Minibinder variants against a YhaV family toxin

The target is a type II toxin-antitoxin system YhaV family toxin.

Target sequence: MTNSVTWGKNEEVNGWTLLQDPAFAEGYEGLVATVDGLREKHPDTYQEKATTKMLAAIEKLTKEVIPADPTSSMFDLGNTIGPEHRAWKRVKFLQQFRLFFRYDTKSKIIIYGWMNDEKTKRAYGSKTDAYKVFRKRLASEDPPTDWDDLIERAAPVDQQ

Starting binder sequence: MSKEEKEKKRKRQMENLEDMMELIELLEGLYKIANGENKKIYAPLLKEWKAEFEEAYEKYKKQ

Structure prediction before any mutation:
């Protein structure tokens, strides 16, 4: 612990504690690193780059839109990725991207679980389709569906 | 800037406008079905996002 850093609490928005699974953090950290590199090399134009815009959209969704009401029926998946995974919610964004999350109203916790990338865009029938890929990941429990396992793995959204 | 570079920049700007509109449409859908308390949370976000879009669109039109 350095004497220059003091941590108070996990990030809270609208009463919700925001956490992320390592499966989500992997993609998010990759985007942040790419944008940081763009900013260093192209400080005047990096904000116009597609990756920077995607990261901005993810920031709006995870820190503003979803925490305003994660229970909205707009996020419901139903049986899309199997009846055993009905607790998962998702937001559709930028046409072919999906961001998946879970919440628990008793604890007021949101956990961001996974999002697809350019190689796993939504494409009906394709084996790289976002829903097929996420279902395979869930079968490998990465992220897990069980809430206790999710909470055990979770870390704060701004841990980076 | 070359002609090809200018065309790529305008294409990216149009794609960004389309992306911003998609996010605004998502937020409008959430606002529409939200209860009164959640409408108060979504309304200022929607106003802010629309203003960002209008600013970007005005710049695009002037180029």
């Amino acid at each position: 612990m350095t004497n220059s850093v003091t941590w108070g609490k996990n990030e809270e928005v609208n009463g919700w504690t925001l956490l992320q699974d390592p499966a989500f953090a992997e993609g998010y950290e990759g985007l942040v690193a790419t944008v940081d590199g763009l900013r260093e090399k192209h400080p005047d134009t990096y904000q116009e780059k597609a990756t920077t815009k995607m990261l901005a959209a993810i920031e709006k969704l995870t820190k503003e839109v979803i925490p305003a009401d994660p229970t909205s029926s707009m996020f419901d998946l139903g049986n899309t990725i199997g009846p055993e995974h009905r607790a998962w919610k998702r937001v559709k964004f930028l046409q072919q991207f999906r961001l998946f999350f879970r919440y628990d109203t008793k604890s007021k916790i949101i956990i961001y679980g996974w999002m697809n990338d350019e190689k796993t865009k939504r494409a009906y029938g394709s084996k790289t389709d976002a829903y097929k890929v996420f279902r395979k990941r869930l079968a490998s429990e990465d992220p897990p569906t069980d809430w206790d396992d999710l909470i055990e793995r979770a870390a704060p959204v701004d841990q980076q | 800037m070359s002609k090809e570079e200018k065309e790529k920049k305008r294409k990216r700007q149009m794609e960004n406008l389309e992306d911003m509109m998609e996010l605004i449409e998502l937020l409008e859908g959430l606002y529409k079905i939200a209860n009164g308390e959640n409408k108060k949370i979504y309304a200022p976000l929607l106003k802010e996002w629309k203003a960002e879009f209008e600013e970007a669109y005005e710049k695009y039109k002037k180029q």

All structures and binding outcomes here are predictions from modeled interfaces, not measurements.

1. L23→Y gives a poorer predicted binder than the starting design, which serves as the first reference. On the binder's first helix, L23 rests against target A57, whereas the tyrosine meets target L61. Elsewhere, binder N16 and I33 lose contact with target K53 and M74, respectively. Binder N38 trades its hydrogen bond to target D69 for one to the backbone of A68, and binder W49 picks up target A57. These scattered changes suggest that the larger ring shifts how the binder sits.

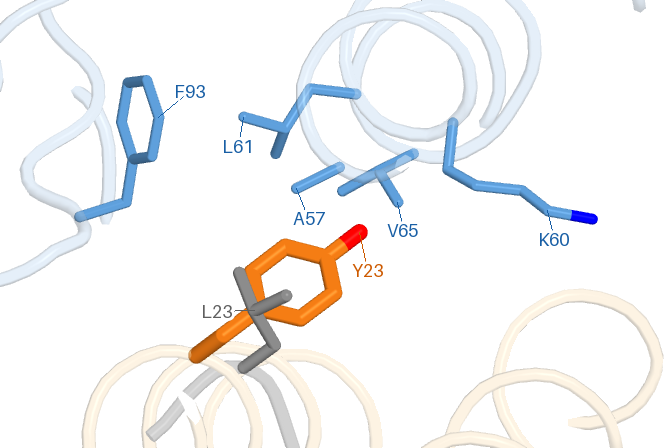
Binder L23→Y near target A57, L61 and F93, with the old side chain in gray, the new one in orange and target residues in blue. These views use one predicted model apiece and draw its polar contacts as dashes; some don't hold up in repeat predictions, and the text doesn't count them.

2. With L26→R, predicted affinity decreases sharply. In the reference, this first-helix leucine lies against target V91, a match between two nonpolar side chains. The variant cannot be placed reliably on the target, so the arginine's contacts are unknown. A long, charged side chain is probably a poor fit for this hydrophobic patch.

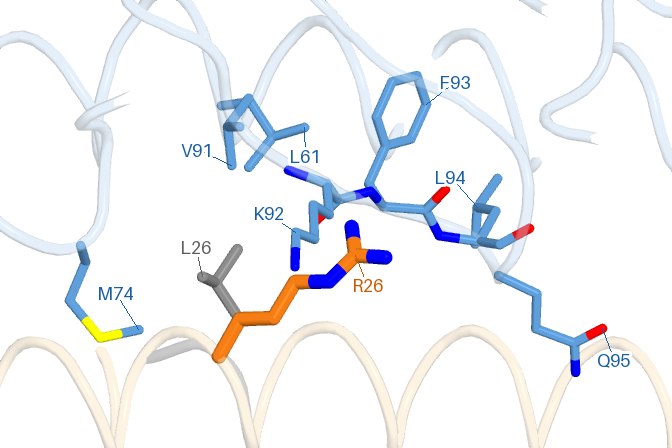
Binder L26→R, laid onto the reference pose, with target M74, V91 and F93.

3. K9→D scores about level with the reference. Binder K9, early in the first helix, only grazes target E48, and the aspartate puts a negative charge near that glutamate. Any repulsion seems to cost little, perhaps because water screens charges at the rim of the interface. The swap is not kept.

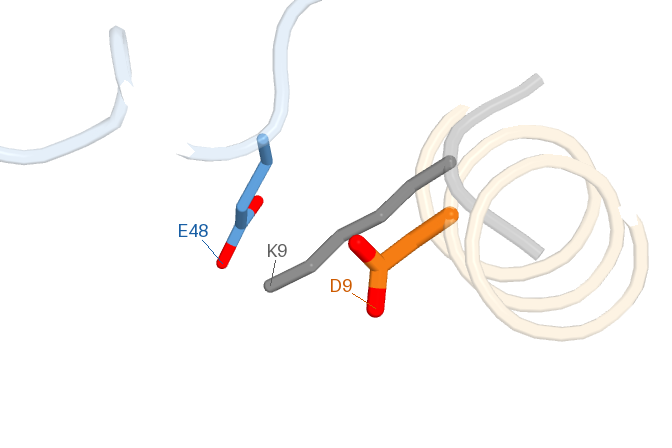
Binder K9→D beside target E48.

4. L26→W scores far below the reference. The leucine that meets target V91 is gone, and no dependable bound arrangement emerges for the variant. Tryptophan is hydrophobic, so nonpolar character alone does not appear to be enough here. Its broad, rigid rings may be too large for the space that leucine fills.

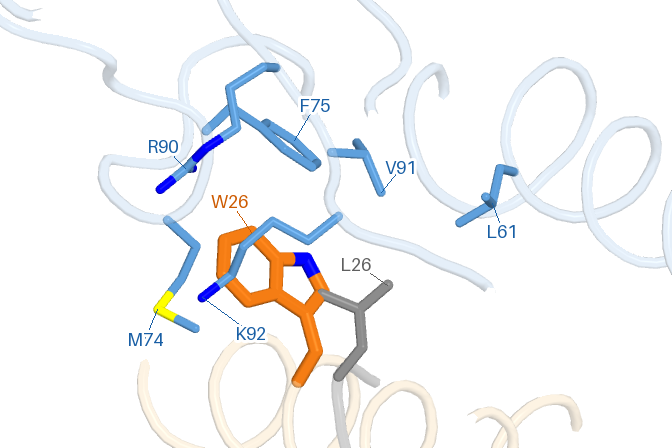
Binder L26→W among target M74, F75 and V91.

5. L26→H + E52→G is a much poorer predicted binder. The swaps remove both the leucine against target V91 and the second-helix glutamate that forms a salt bridge with target K60. The modeled complex is too uncertain to show what replaces those contacts. Histidine brings a polar ring to a nonpolar site, and glycine tends to destabilize helices, so either could contribute and this variant cannot separate them.

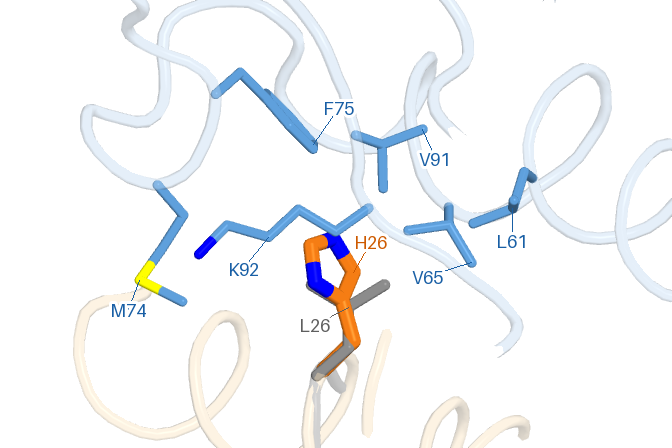
The binder's L26→H swap with target L61, M74, F75 and V91.

6. R12→H leaves predicted affinity essentially unchanged. On the first helix, binder R12 makes only marginal contact with target E48, while the histidine forms a backbone hydrogen bond with target K53. A new hydrogen bond evidently need not bring a net gain. The starting design remains the reference.

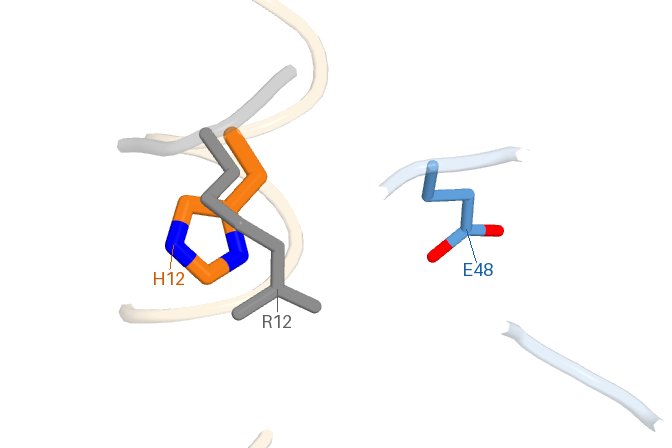
Binder R12→H shown with target E48.

7. Predicted affinity decreases with L45→V. Binder L45, on the second helix, leans on target E64, which the valine scarcely reaches. Although glutamate is charged at its tip, its methylene groups offer a surface for nonpolar packing. Valine is a carbon shorter than leucine and less favorable in a helix, and either property could explain the loss.

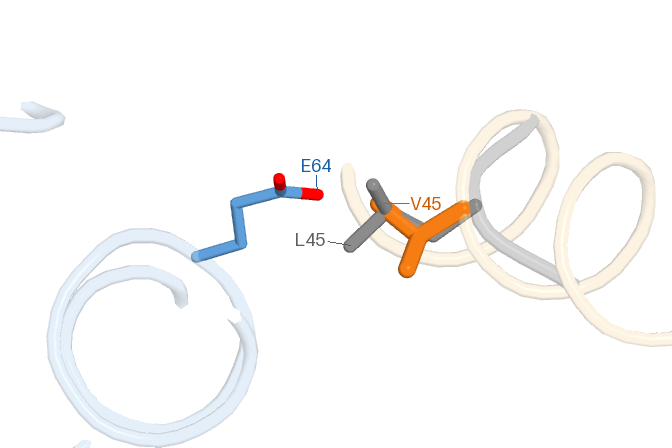
Binder L45→V opposite target E64.

8. N38→S is a better predicted binder and becomes the reference. Binder N38, toward the start of the second helix, both hydrogen-bonds to target D69 and presses against it. Serine keeps the hydrogen bond without the packing in this model. Its small hydroxyl-bearing side chain may meet the aspartate with less crowding, though the contacts alone do not establish why it helps.

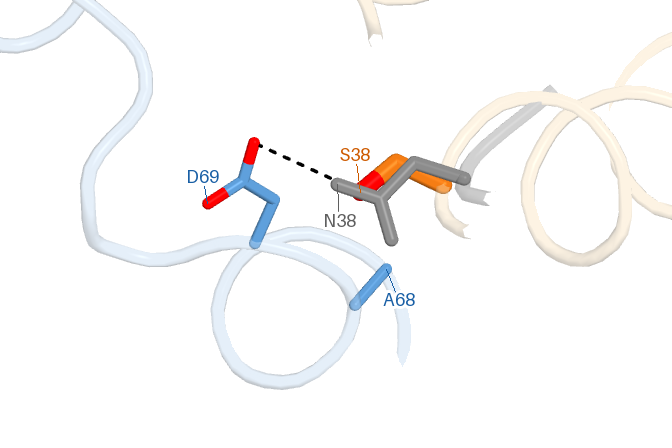
Binder N38→S next to target A68 and D69.

9. E52→Q scores about the same as the new reference, which carries S38. The salt bridge from binder E52 to target K60 becomes a hydrogen bond from the glutamine's neutral amide. This suggests that a polar partner serves the lysine about as well as a full negative charge. E52 stays.

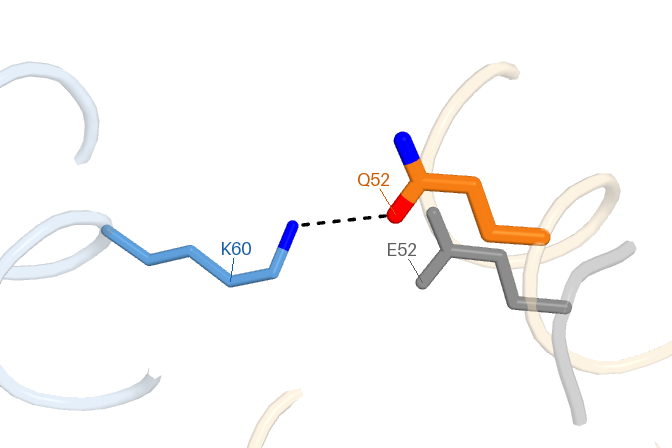
Binder E52→Q facing target K60.

10. Predicted affinity holds steady with E22→H. Binder E22, on the first helix, lies along target L94 and Q95 and hydrogen-bonds to their backbone. Histidine retains only the packing against Q95. The lost bonds seem to be worth little overall, possibly because water can satisfy the same backbone groups. The reference is unchanged.

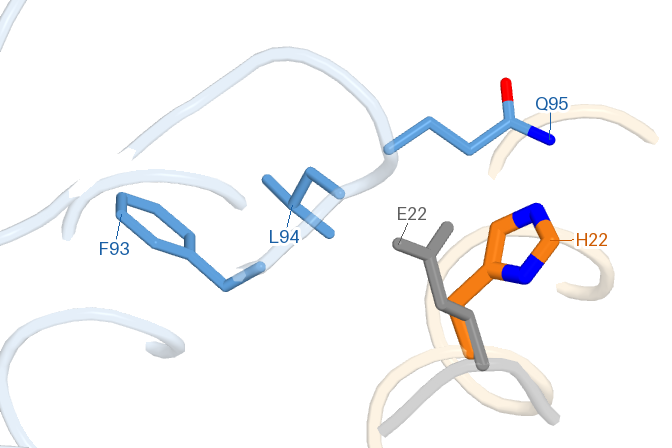
Binder E22→H alongside target F93, L94 and Q95.

11. R12→E makes no appreciable difference to predicted affinity. In the model of the current reference, binder R12 forms a salt bridge with target E48, while the glutamate that replaces it finds no lasting target contact. That even a charge reversal is tolerated argues that this pairing contributes little. R12 is retained.

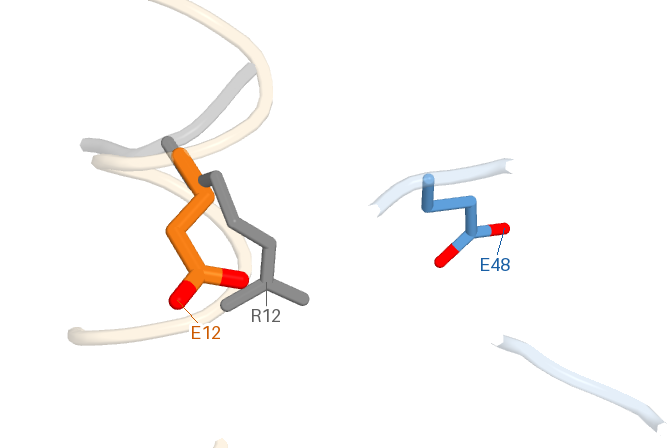
Binder R12→E shown with target E48.

12. L26→Y scores below the reference. The tyrosine keeps the leucine's contact with target V91 and also reaches target M74 and F75, so touching more of the target does not ensure a better prediction. The ring may crowd the site, or its hydroxyl may be costly to bury. Together with the arginine, tryptophan and histidine variants, this points to a preference for a compact aliphatic side chain.

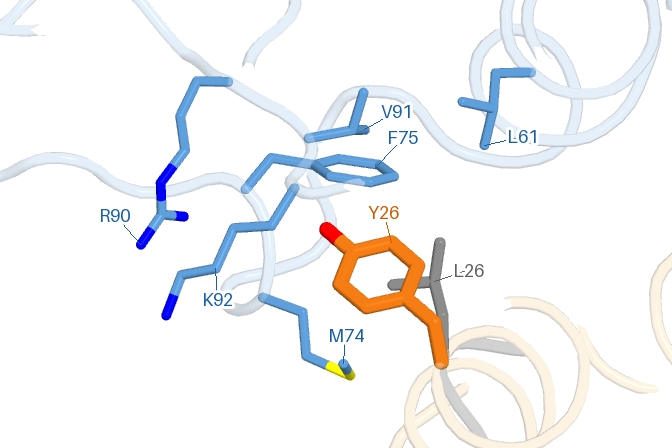
Binder L26→Y among target M74, F75 and V91.

13. L45→N makes a much poorer predicted binder. Like valine earlier, asparagine only brushes target E64, where leucine sits snugly. Both replacements lose that packing, but asparagine is also polar and a weak helix former, which may account for its larger drop. The reference keeps L45.

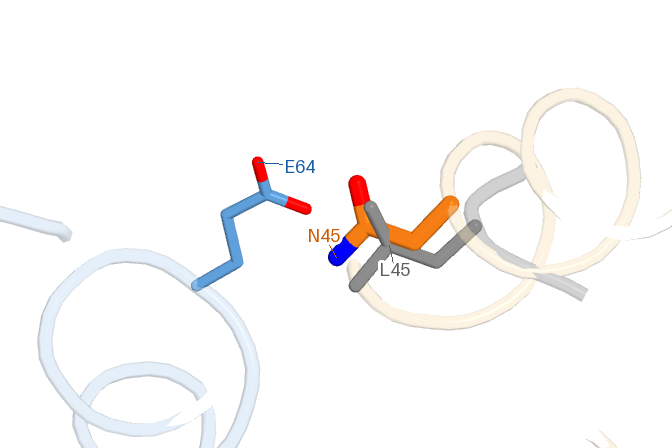
Binder L45→N opposite target E64.

14. E22→L scores on a par with the reference and is not carried forward. Leucine preserves the packing against target L94 and Q95, but its side chain cannot make the glutamate's hydrogen bonds to their backbone. As with histidine, those bonds appear dispensable, and binder position 22 accepts quite different chemistries.

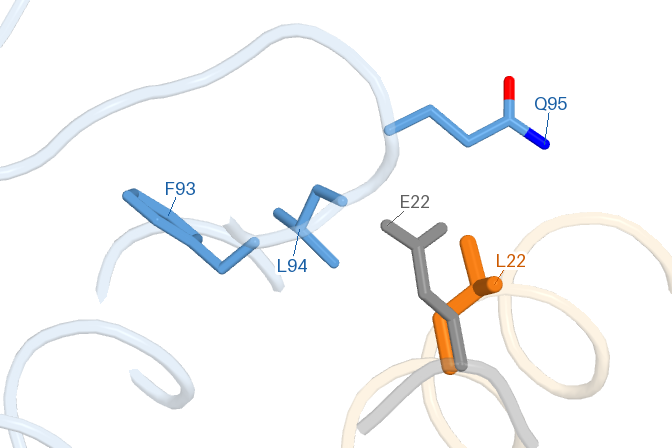
Binder E22→L alongside target F93, L94 and Q95.

15. With I41→R, predicted affinity increases. On the binder's second helix, isoleucine and arginine both rest against target N14 and A68, so the contacts do not explain the gain. Arginine's long hydrocarbon stem can plausibly maintain the packing while its charged tip stays in water, but no new salt bridge appears. The reference now carries S38 and R41.

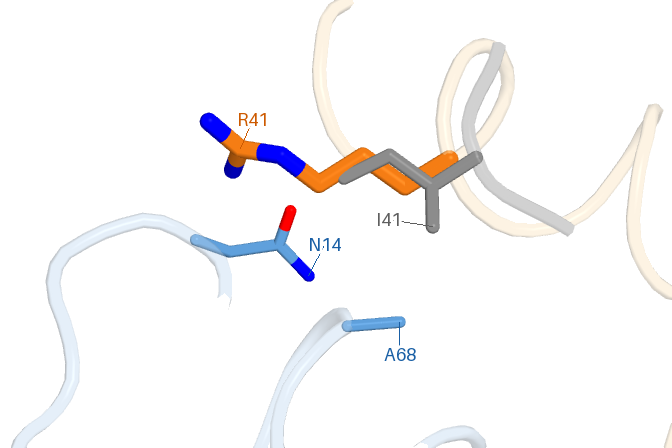
Binder I41→R near target N14 and A68.

16. D19→Q + W49→Y scores above the reference, and both swaps are carried forward. On the first helix, binder D19 touches target L94, whereas the longer, neutral glutamine lies against target F93 and hydrogen-bonds to the backbone of target K53. On the second helix, Y49 preserves the tryptophan's packing with target K60 and V65 and its hydrogen bond to target E64. Elsewhere, binder L23 gains contact with target L61 and F93, and binder R12 comes near the like charge of target K49. Binder E22 loses its hydrogen bond to the backbone of target Q95, and binder Y42 loses both its packing and its backbone hydrogen bond with target V65. The contacts change more at position 19 than at 49, but neither swap is tested alone, so the gain belongs to the pair.

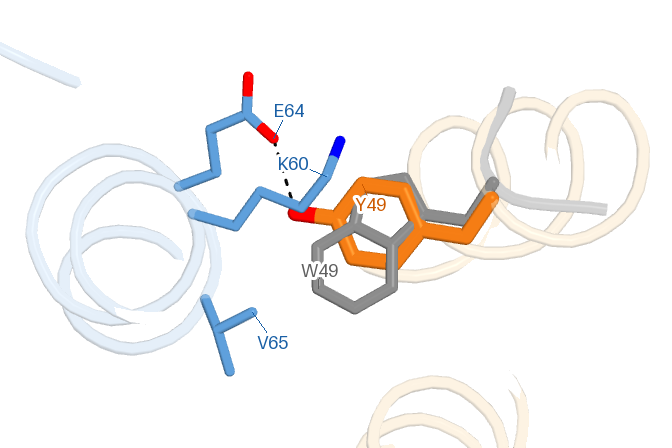
The binder's W49→Y swap with target K60, E64 and V65.

17. Q13→L is neither a better nor a poorer predicted binder. At this first-helix position, neither glutamine nor leucine makes a persistent contact with the target. The added nonpolar surface presumably has nothing on the target to settle against, and the swap is dropped.

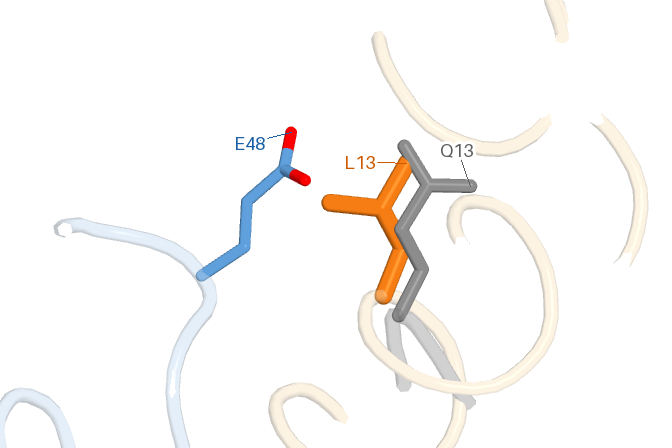
Binder Q13→L shown with target E48.

The best design overall is variant 16, which carries D19→Q + N38→S + I41→R + W49→Y. It is a much better predicted binder than the starting design, and its interface is modeled with confidence.

Final binder sequence: MSKEEKEKKRKRQMENLEQMMELIELLEGLYKIANGESKKRYAPLLKEYKAEFEEAYEKYKKQ

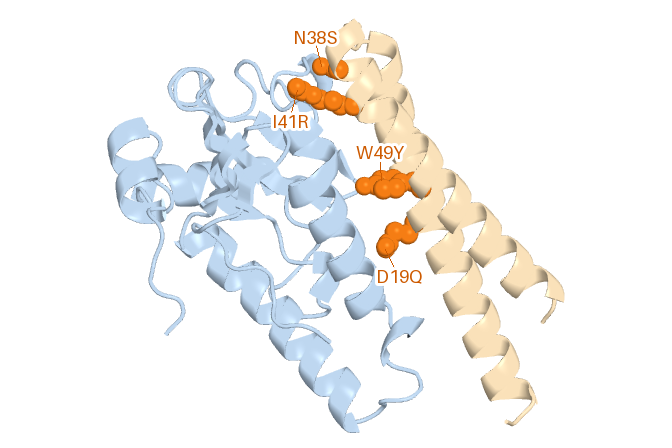
The whole final complex, with the target in pale blue, the binder in pale orange and the side chains that differ from the start as orange spheres.

Against this target, the predictions favor a nonpolar face on the binder's first helix. L23 meets target L61 and F93, L26 meets V91, L27 meets V65, L30 meets M74 and F75, and I33 meets M74. Leucine is preferred over everything tried at position 26, and over tyrosine at 23. The roles of binder L27, L30 and I33 rest on modeled contacts alone.

On the second helix, the predictions favor leucine at 45, apparently for its nonpolar reach to target E64. They also favor a small hydrogen-bonding serine at 38 beside target D69, and arginine at 41 against target N14 and A68. Tyrosine at 49, which combines aromatic packing with a hydrogen bond, is favored together with glutamine at 19 on the first helix. At binder position 52, either glutamate or glutamine can partner target K60.

Binder positions 9, 12, 13 and 22 tolerate the swaps tried but offer no predicted gain. The changes to avoid, by these predictions, are a charged or ring-bearing side chain at 26, a bulky tyrosine at 23, and a shorter or polar side chain at 45.